The starting design is an 89-residue minibinder, and modeling finds no dependable way for it to sit on its target, a DUF6980 family protein from Cellvibrionales. All structures and binding effects here are computed, and none has been tested experimentally.

Target sequence: MFNASVKMISNHCCEKMRSNLGTDIAIKYIPKFREYGVLILDGGSSFQEIDFCPWCGSKLPDSLRDEWFEIVFDKMGLDSSDDPGVPENMKSDLWWIQGNID

Starting binder sequence: NPPLQRRPVRLYGAEELSAKEKRRVENLLQYLANGDERRAERYAAYLISGYYQSIEVEELERTPEASRYRVRITFFSGEVVEVIGEVEN

Predicted complex (target, then binder):
């Protein structure tokens, strides 16, 4: 049993963002990077980061992609985001949620 | 592989780049200046998959004091930004 405020805080800025992610709408969220973007329609996976929710107008959290690569490439010395040496918690939002929750 | 030892980087012509974009260019040049061409290529490919239409780097000069590069970023709009980067040795 969850109160509504906790659920909304942990699941993006608003109901429209939450309901449109993971659908055919070309807004994408990458949990391991905490990053939002619009898909570039070039047949690949390219997208452009956005700073505000297109529905509610709220400022979105800063992306953690740069921090992620600095850990994996610079600190761990890996040279691919798909390297089997990437920690399991860094393949999801777990690596940054712990720092925010505690 | 050992942790990256970051060296000072100066960017010229980067006025149109955000702080995040400047950091990405710096990271790319760090890998190149350290001779890690594989990591540099993989990092550039990742930036292209997420942010830019293309990114091209040309080494302009390597001296005992610094290595200099030209970085040409093409955005999906077609806009091009050229940055000169200098990594201290």
């Amino acid at each position: 049993m969850f109160n509504a405020s906790v659920k909304m805080i942990s699941n993006h800025c608003c109901e429209k963002m939450r309901s449109n992610l993971g659908t055919d709408i070309a807004i994408k969220y990458i949990p391991k990077f905490r990053e939002y973007g619009v898909l570039i329609l070039d047949g690949g996976s390219s997208f452009q980061e956005i700073d505000f929710c297109p529905w509610c107008g709220s400022k979105l959290p800063d992306s953690l992609r740069d921090e992620w690569f600095e850990i994996v490439f610079d600190k761990m010395g890996l040279d691919s985001s798909d390297d089997p040496g990437v920690p399991e918690n860094m393949k999801s939002d777990l690596w940054w949620i712990q720092g925010n929750i505690d | 592989n050992p942790p990256l030892q970051r060296r000072p980087v100066r960017l010229y012509g980067a006025e149109e780049l955000s702080a995040k974009e400047k950091r990405r260019v710096e990271n790319l040049l760090q890998y190149l200046a350290n001779g890690d061409e594989r990591r540099a290529e993989r990092y550039a490919a990742y930036l292209i998959s997420g942010y830019y239409q293309s990114i091209e780097v040309e080494e302009l000069e390597r001296t005992p004091e610094a290595s200099r590069y030209r970085v040409r970023i093409t955005f999906f709009s077609g806009e091009v930004v050229e940055v000169i980067g200098e990594v201290e040795n």

Every substitution is in the binder. Each mutant is made from the best design so far, the current lead, and compared with it.

The first mutant is Y43Q, in helix 2, where the tyrosine has no assignable partners because the starting pose is uncertain. The binder carrying Y43Q is predicted to underperform the starting design in binding the target. It also lacks a reliable pose, so contacts cannot explain the drop, and Y43 stays.

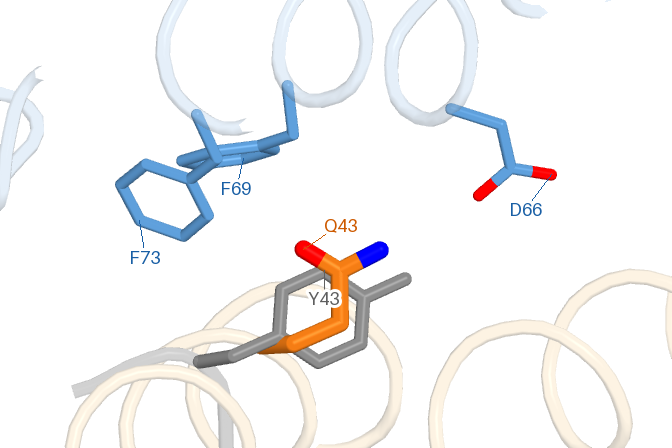
Y43Q near target D66, F69 and F73, with the old side chain in gray, the new one in orange and target residues in blue. Each close-up shows one of several predicted models, with close polar atoms joined by dashes; the text follows the consensus of the predictions, so the two can differ.

Y51W enlarges an aromatic loop residue, again one with no known partners. Swapped into the starting design, it boosts predicted binding and gives a new lead. The binder now has a defined pose, with W51 hydrogen bonding to target E49 and lying against target E49, R65 and D66. The broad indole probably helps anchor the loop by covering these side chains while offering a hydrogen bond donor.

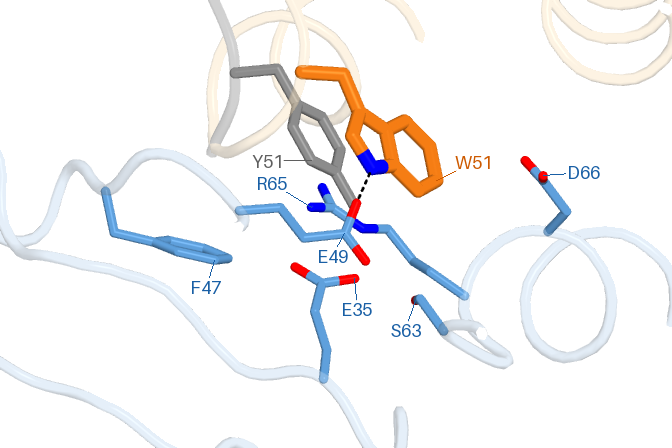
Y51W with target E35, F47, E49, S63, R65 and D66.

Y46W makes the same exchange in helix 2, where Y46 rests on target R65 and F69 and hydrogen bonds to that arginine through its backbone. With Y46W applied, binding is expected to be reduced. The model can no longer place the binder reliably, perhaps because an indole is too bulky for this spot. The lead keeps Y46.

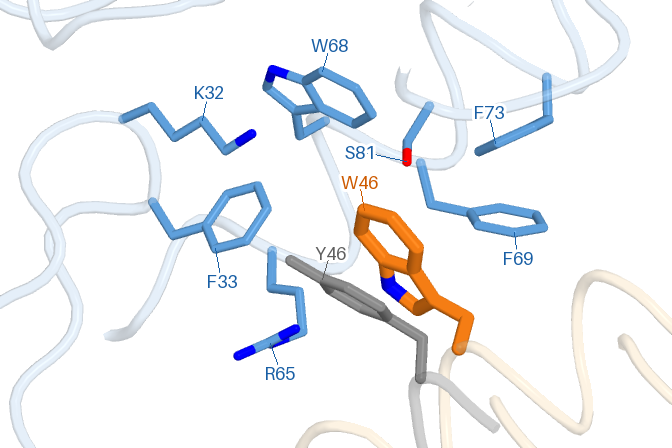
Y46W among target residues including F33, R65, W68, F69 and S81.

Y31R replaces a helix 1 tyrosine that lies against target F73 and D74 and hydrogen bonds to the aspartate. This variant is predicted to bind far less avidly than the current lead, and its pose becomes uncertain. Arginine might look like a natural partner for aspartate, but it probably cannot replace the ring's fit against the neighboring phenylalanine.

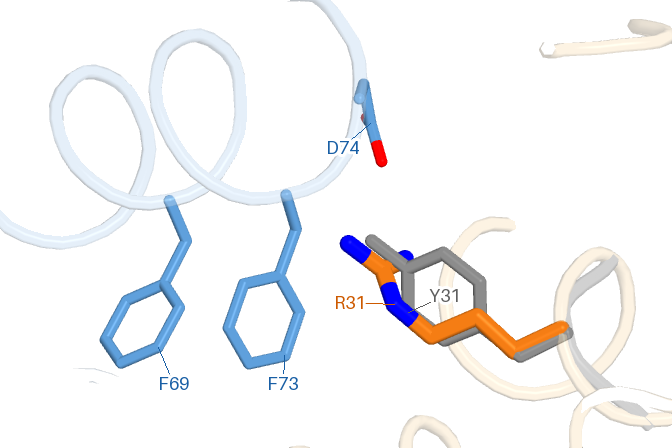
Y31R laid onto the earlier design's pose, beside target F69, F73 and D74.

R38K changes a helix 2 arginine that touches target D79 and forms a salt bridge with it. In the model, the binder carrying R38K roughly matches the current lead in binding. Lysine keeps both the packing and the salt bridge, and binder R39 gains a hydrogen bond to the backbone of target F73. Either cation seems to serve, and the substitution is not carried forward.

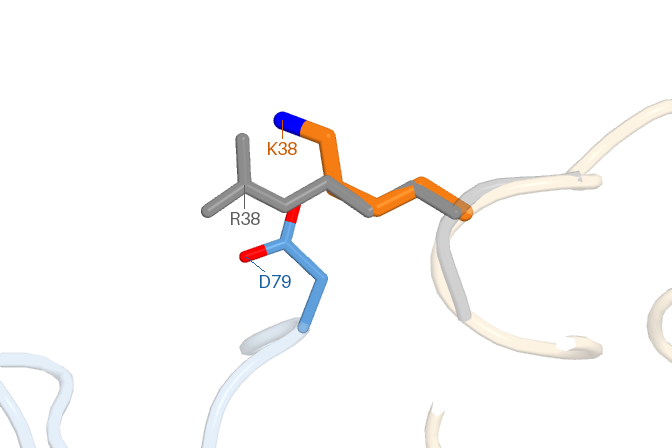
R38K beside target D79.

K20F puts an aromatic ring in helix 1, in place of a lysine that pairs with target D62. Introduced into the current lead, the change impairs computed binding. No convincing pose remains. The likely cost is the salt bridge, since a nonpolar ring has little to offer a carboxylate.

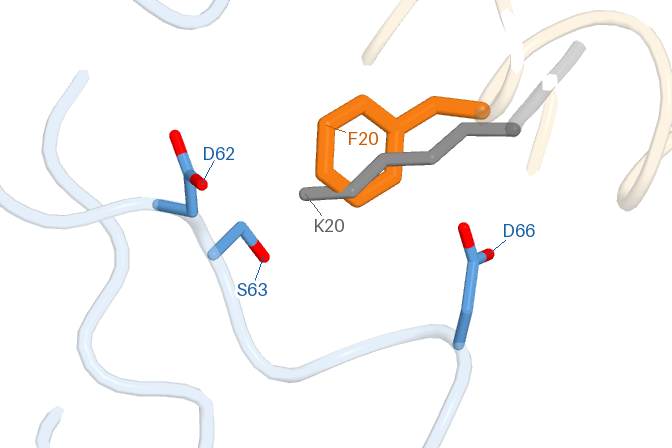
K20F near target D62, S63 and D66.

R24K, also in helix 1, alters an arginine that lies against target D66 and makes a salt bridge to it. With R24K applied, predicted binding is sharply reduced, and the binder has no settled placement. Because the charge is unchanged, this site appears to need arginine's reach or the hydrogen bonding geometry of its flat guanidinium group.

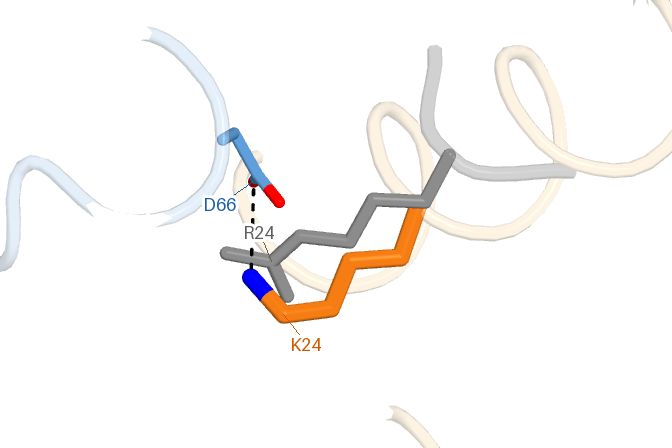
R24K beside target D66.

S49I changes a loop serine whose contact is a hydrogen bond from its backbone to target R65. The S49I variant is expected to bind more avidly than the current lead. I49 now sits against target F47, while binder Y46 gives up its packing on target R65 and gains packing and hydrogen bonding with target S81. Covering an aromatic ring with a branched hydrophobic side chain is a plausible source of the gain. The lead becomes S49I/Y51W.

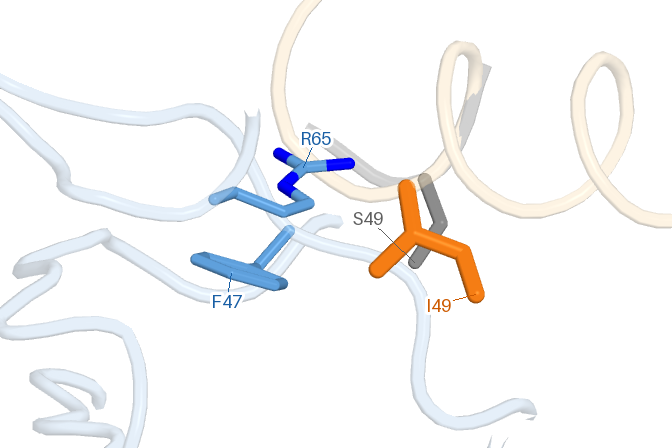
S49I with target F47 and R65.

L4H is in the loop near the binder's N terminus, where leucine leans on target D74 and the two backbones share a hydrogen bond. The binder carrying L4H falls short of the current lead in modeled binding. Histidine only grazes that aspartate, which suggests that leucine's packing helps hold the backbones together.

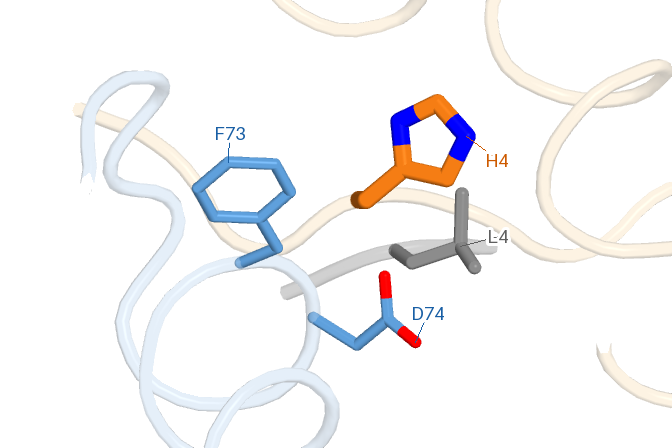
L4H near target F73 and D74.

R38H returns to the helix 2 arginine, which in this lead simply rests against target D79. Swapping it in leaves predicted binding essentially unaltered. Histidine touches the same residue, so together with the lysine result this suggests a tolerant position where a full positive charge is optional. The lead retains R38.

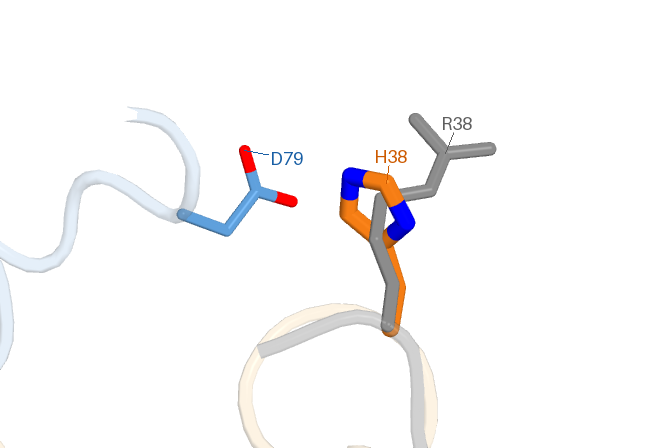
R38H beside target D79.

Y31R comes up again, now in the S49I/Y51W background, where the tyrosine still contacts target F73 and D74 and hydrogen bonds to the latter. With it applied, binding is predicted to be greatly reduced. The pose is again unresolved, so the added loop contact apparently cannot make up for losing this tyrosine.

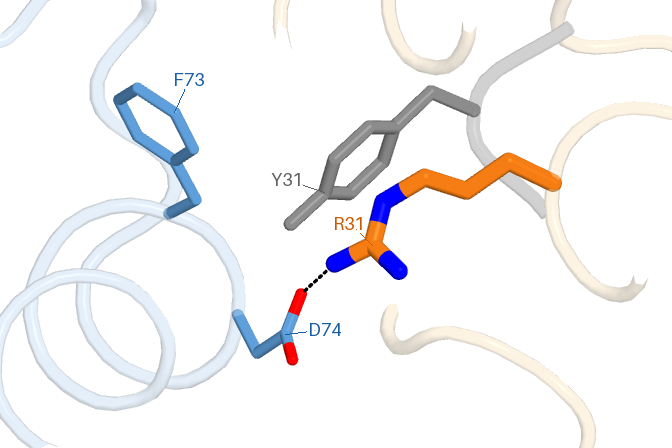
Y31R with target F73 and D74.

R39Y replaces a helix 2 arginine that lies along target F73, G77 and D79 and hydrogen bonds to the backbone of target G77 and L78. The variant is expected to bind much less avidly than the current lead, and modeling gives it no trustworthy position. A stiff tyrosine probably cannot imitate the way a flexible arginine presents its donors to the carbonyls of this target loop.

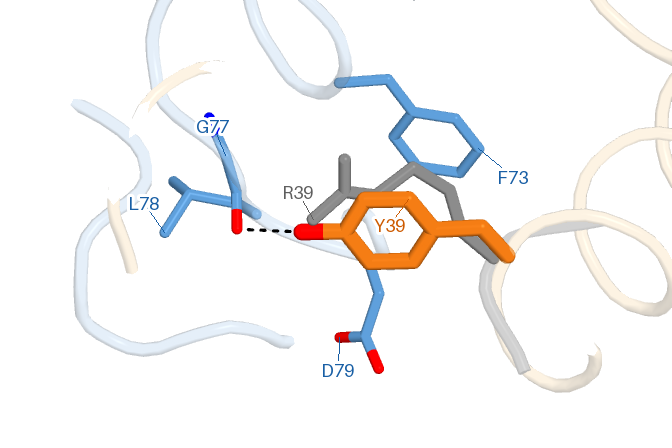
R39Y with target F73, G77, L78 and D79.

W51Y restores the original loop residue, replacing the indole that hydrogen bonds to target E49 and covers target E49, R65 and D66. The binder carrying W51Y underperforms the current lead in computed binding. Tyrosine still touches target E49 and R65, but it leaves target D66 and hydrogen bonds to target E35 and R65 instead. The salt bridge from binder K20 to target D62 disappears, as does the backbone bond from binder G50 to target E49. Tryptophan thus seems to support contacts beyond its own, and it stays.

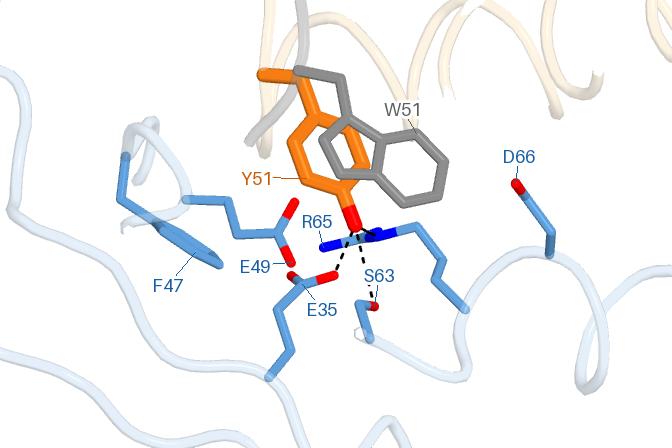
W51Y with target E35, F47, E49, S63, R65 and D66.

Y46F removes the hydroxyl from a helix 2 tyrosine that now contacts target F69 and S81. The tyrosine hydrogen bonds to that serine's side chain and backbone, and through its own backbone to target R65. Placed in the current lead, Y46F makes no appreciable difference to predicted binding. Phenylalanine keeps the packing and the bond to target R65, loses the bonds to the serine and adds contact with target F33. The hydroxyl is either dispensable or offset by the new packing, and the lead is unchanged.

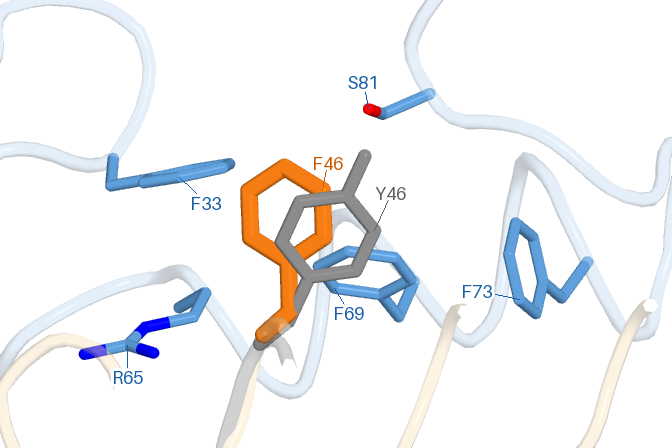
Y46F among target F33, R65, F69, F73 and S81.

G50S adds a side chain to the loop glycine whose backbone pairs with that of target E49. With G50S applied, modeled binding drops steeply. Serine hydrogen bonds to target R65, but the backbone pairing is gone. Binder K20 also loses its salt bridge to target D62, and binder R39 its bonds to the backbone of target G77 and L78. Glycine probably allows a conformation or close approach that serine cannot, with consequences across the interface.

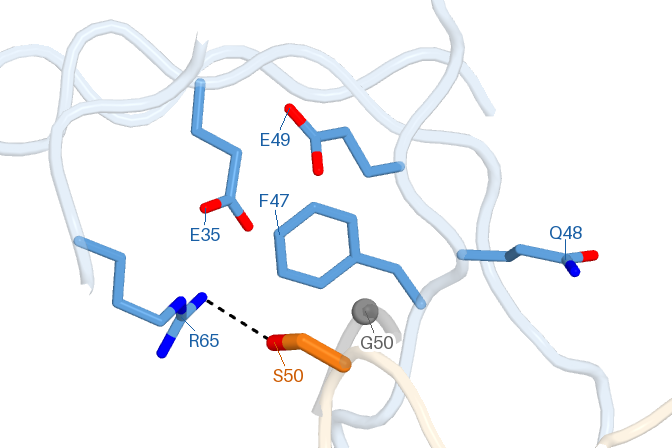
G50S near target E35, F47, Q48, E49 and R65.

L4K puts a positive charge in the N-terminal loop, replacing the leucine that touches target D74 and pairs with its backbone. This variant is predicted to bind less avidly than the current lead. Lysine finds no lasting partner, although binder Y46 regains contact with target R65. As with histidine, the likely problem is the loss of leucine's fit, for which a complementary charge does not compensate.

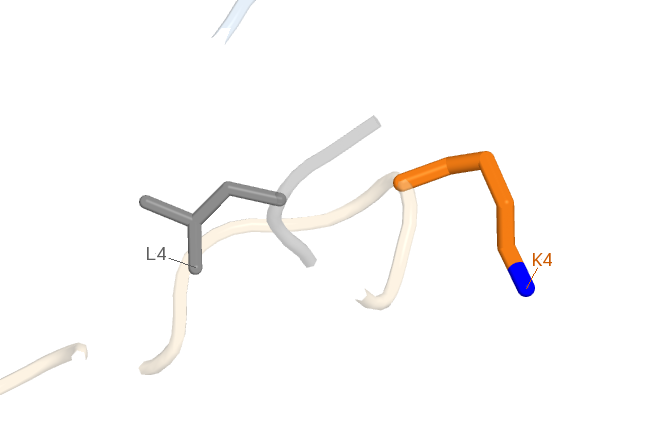
L4K with the old binder laid onto the new pose, and no target residue close enough to be drawn.

Y46N puts a small amide in helix 2, replacing the tyrosine that rests on target F69 and S81, hydrogen bonds to the serine and uses its backbone to hold target R65. The binder carrying Y46N is predicted to outperform the current lead in binding by a wide margin, and it takes over. Asparagine keeps the backbone bond, adds a side-chain hydrogen bond to target R65 and nestles against target R65 and F69. Since tryptophan does worse and phenylalanine changes little, a compact polar group that engages the arginine seems to suit this site better than a ring does.

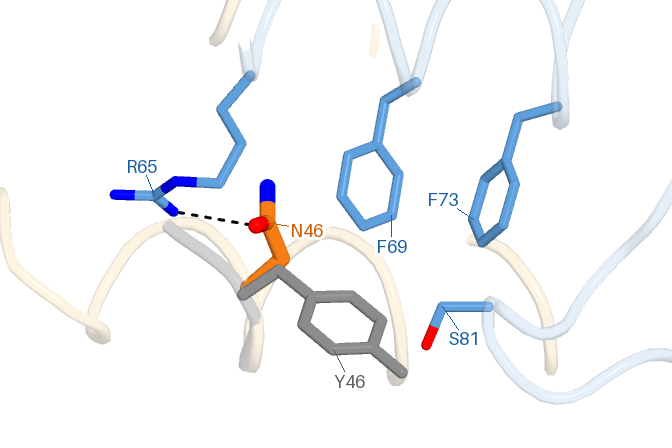
Y46N with target R65, F69, F73 and S81.

The best design overall is Y46N/S49I/Y51W, which has a confidently modeled interface and far better predicted binding than the start.

Final binder sequence: NPPLQRRPVRLYGAEELSAKEKRRVENLLQYLANGDERRAERYAANLIIGWYQSIEVEELERTPEASRYRVRITFFSGEVVEVIGEVEN

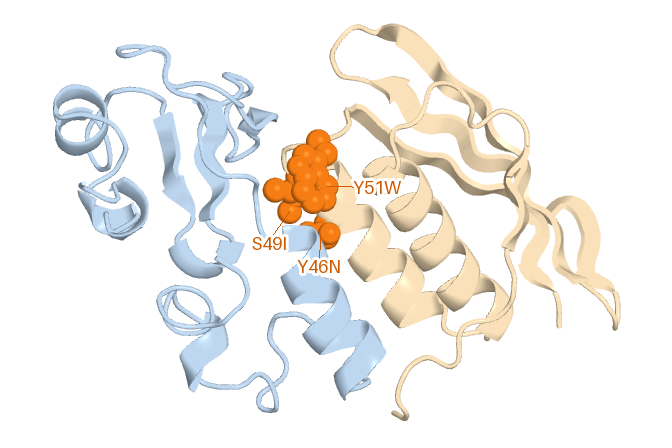
The whole final complex, with the target in pale blue, the binder in pale orange and the Y46N/S49I/Y51W side chains as orange spheres.

For this target, the predictions favor a binder that fits closely around target F47, E49 and R65. On the binder, that means a small hydrogen bonding side chain such as asparagine at 46, a hydrophobic isoleucine at 49 and tryptophan at 51. Between the last two belongs glycine at 50, whose backbone pairs with target F47 and E49 in the final model. Binder Y31 and Y43 supply rings for the target's aromatic patch, with both touching target F73 and the latter also reaching target F69.

The predictions also favor basic side chains facing the target's acidic surface: binder K20 at target D62, and arginine in particular at binder position 24 against target D66. Binder R39 holds the backbone of the target loop, and binder L4 lies against target D74. Binder R6, R23 and R42 form salt bridges with target D74, E70 and D79 respectively, though no mutant tests their value. Binder position 38 accepts lysine or histidine with little predicted effect.

The changes to avoid, according to the models, are tryptophan at binder position 46, serine at 50, tyrosine at 51, glutamine at 43, aromatic replacements for K20 or R39, and histidine or lysine in place of L4. Charge alone is a poor guide: Y31R and L4K add a cation beside a target aspartate and R24K preserves one, yet all are predicted to weaken binding.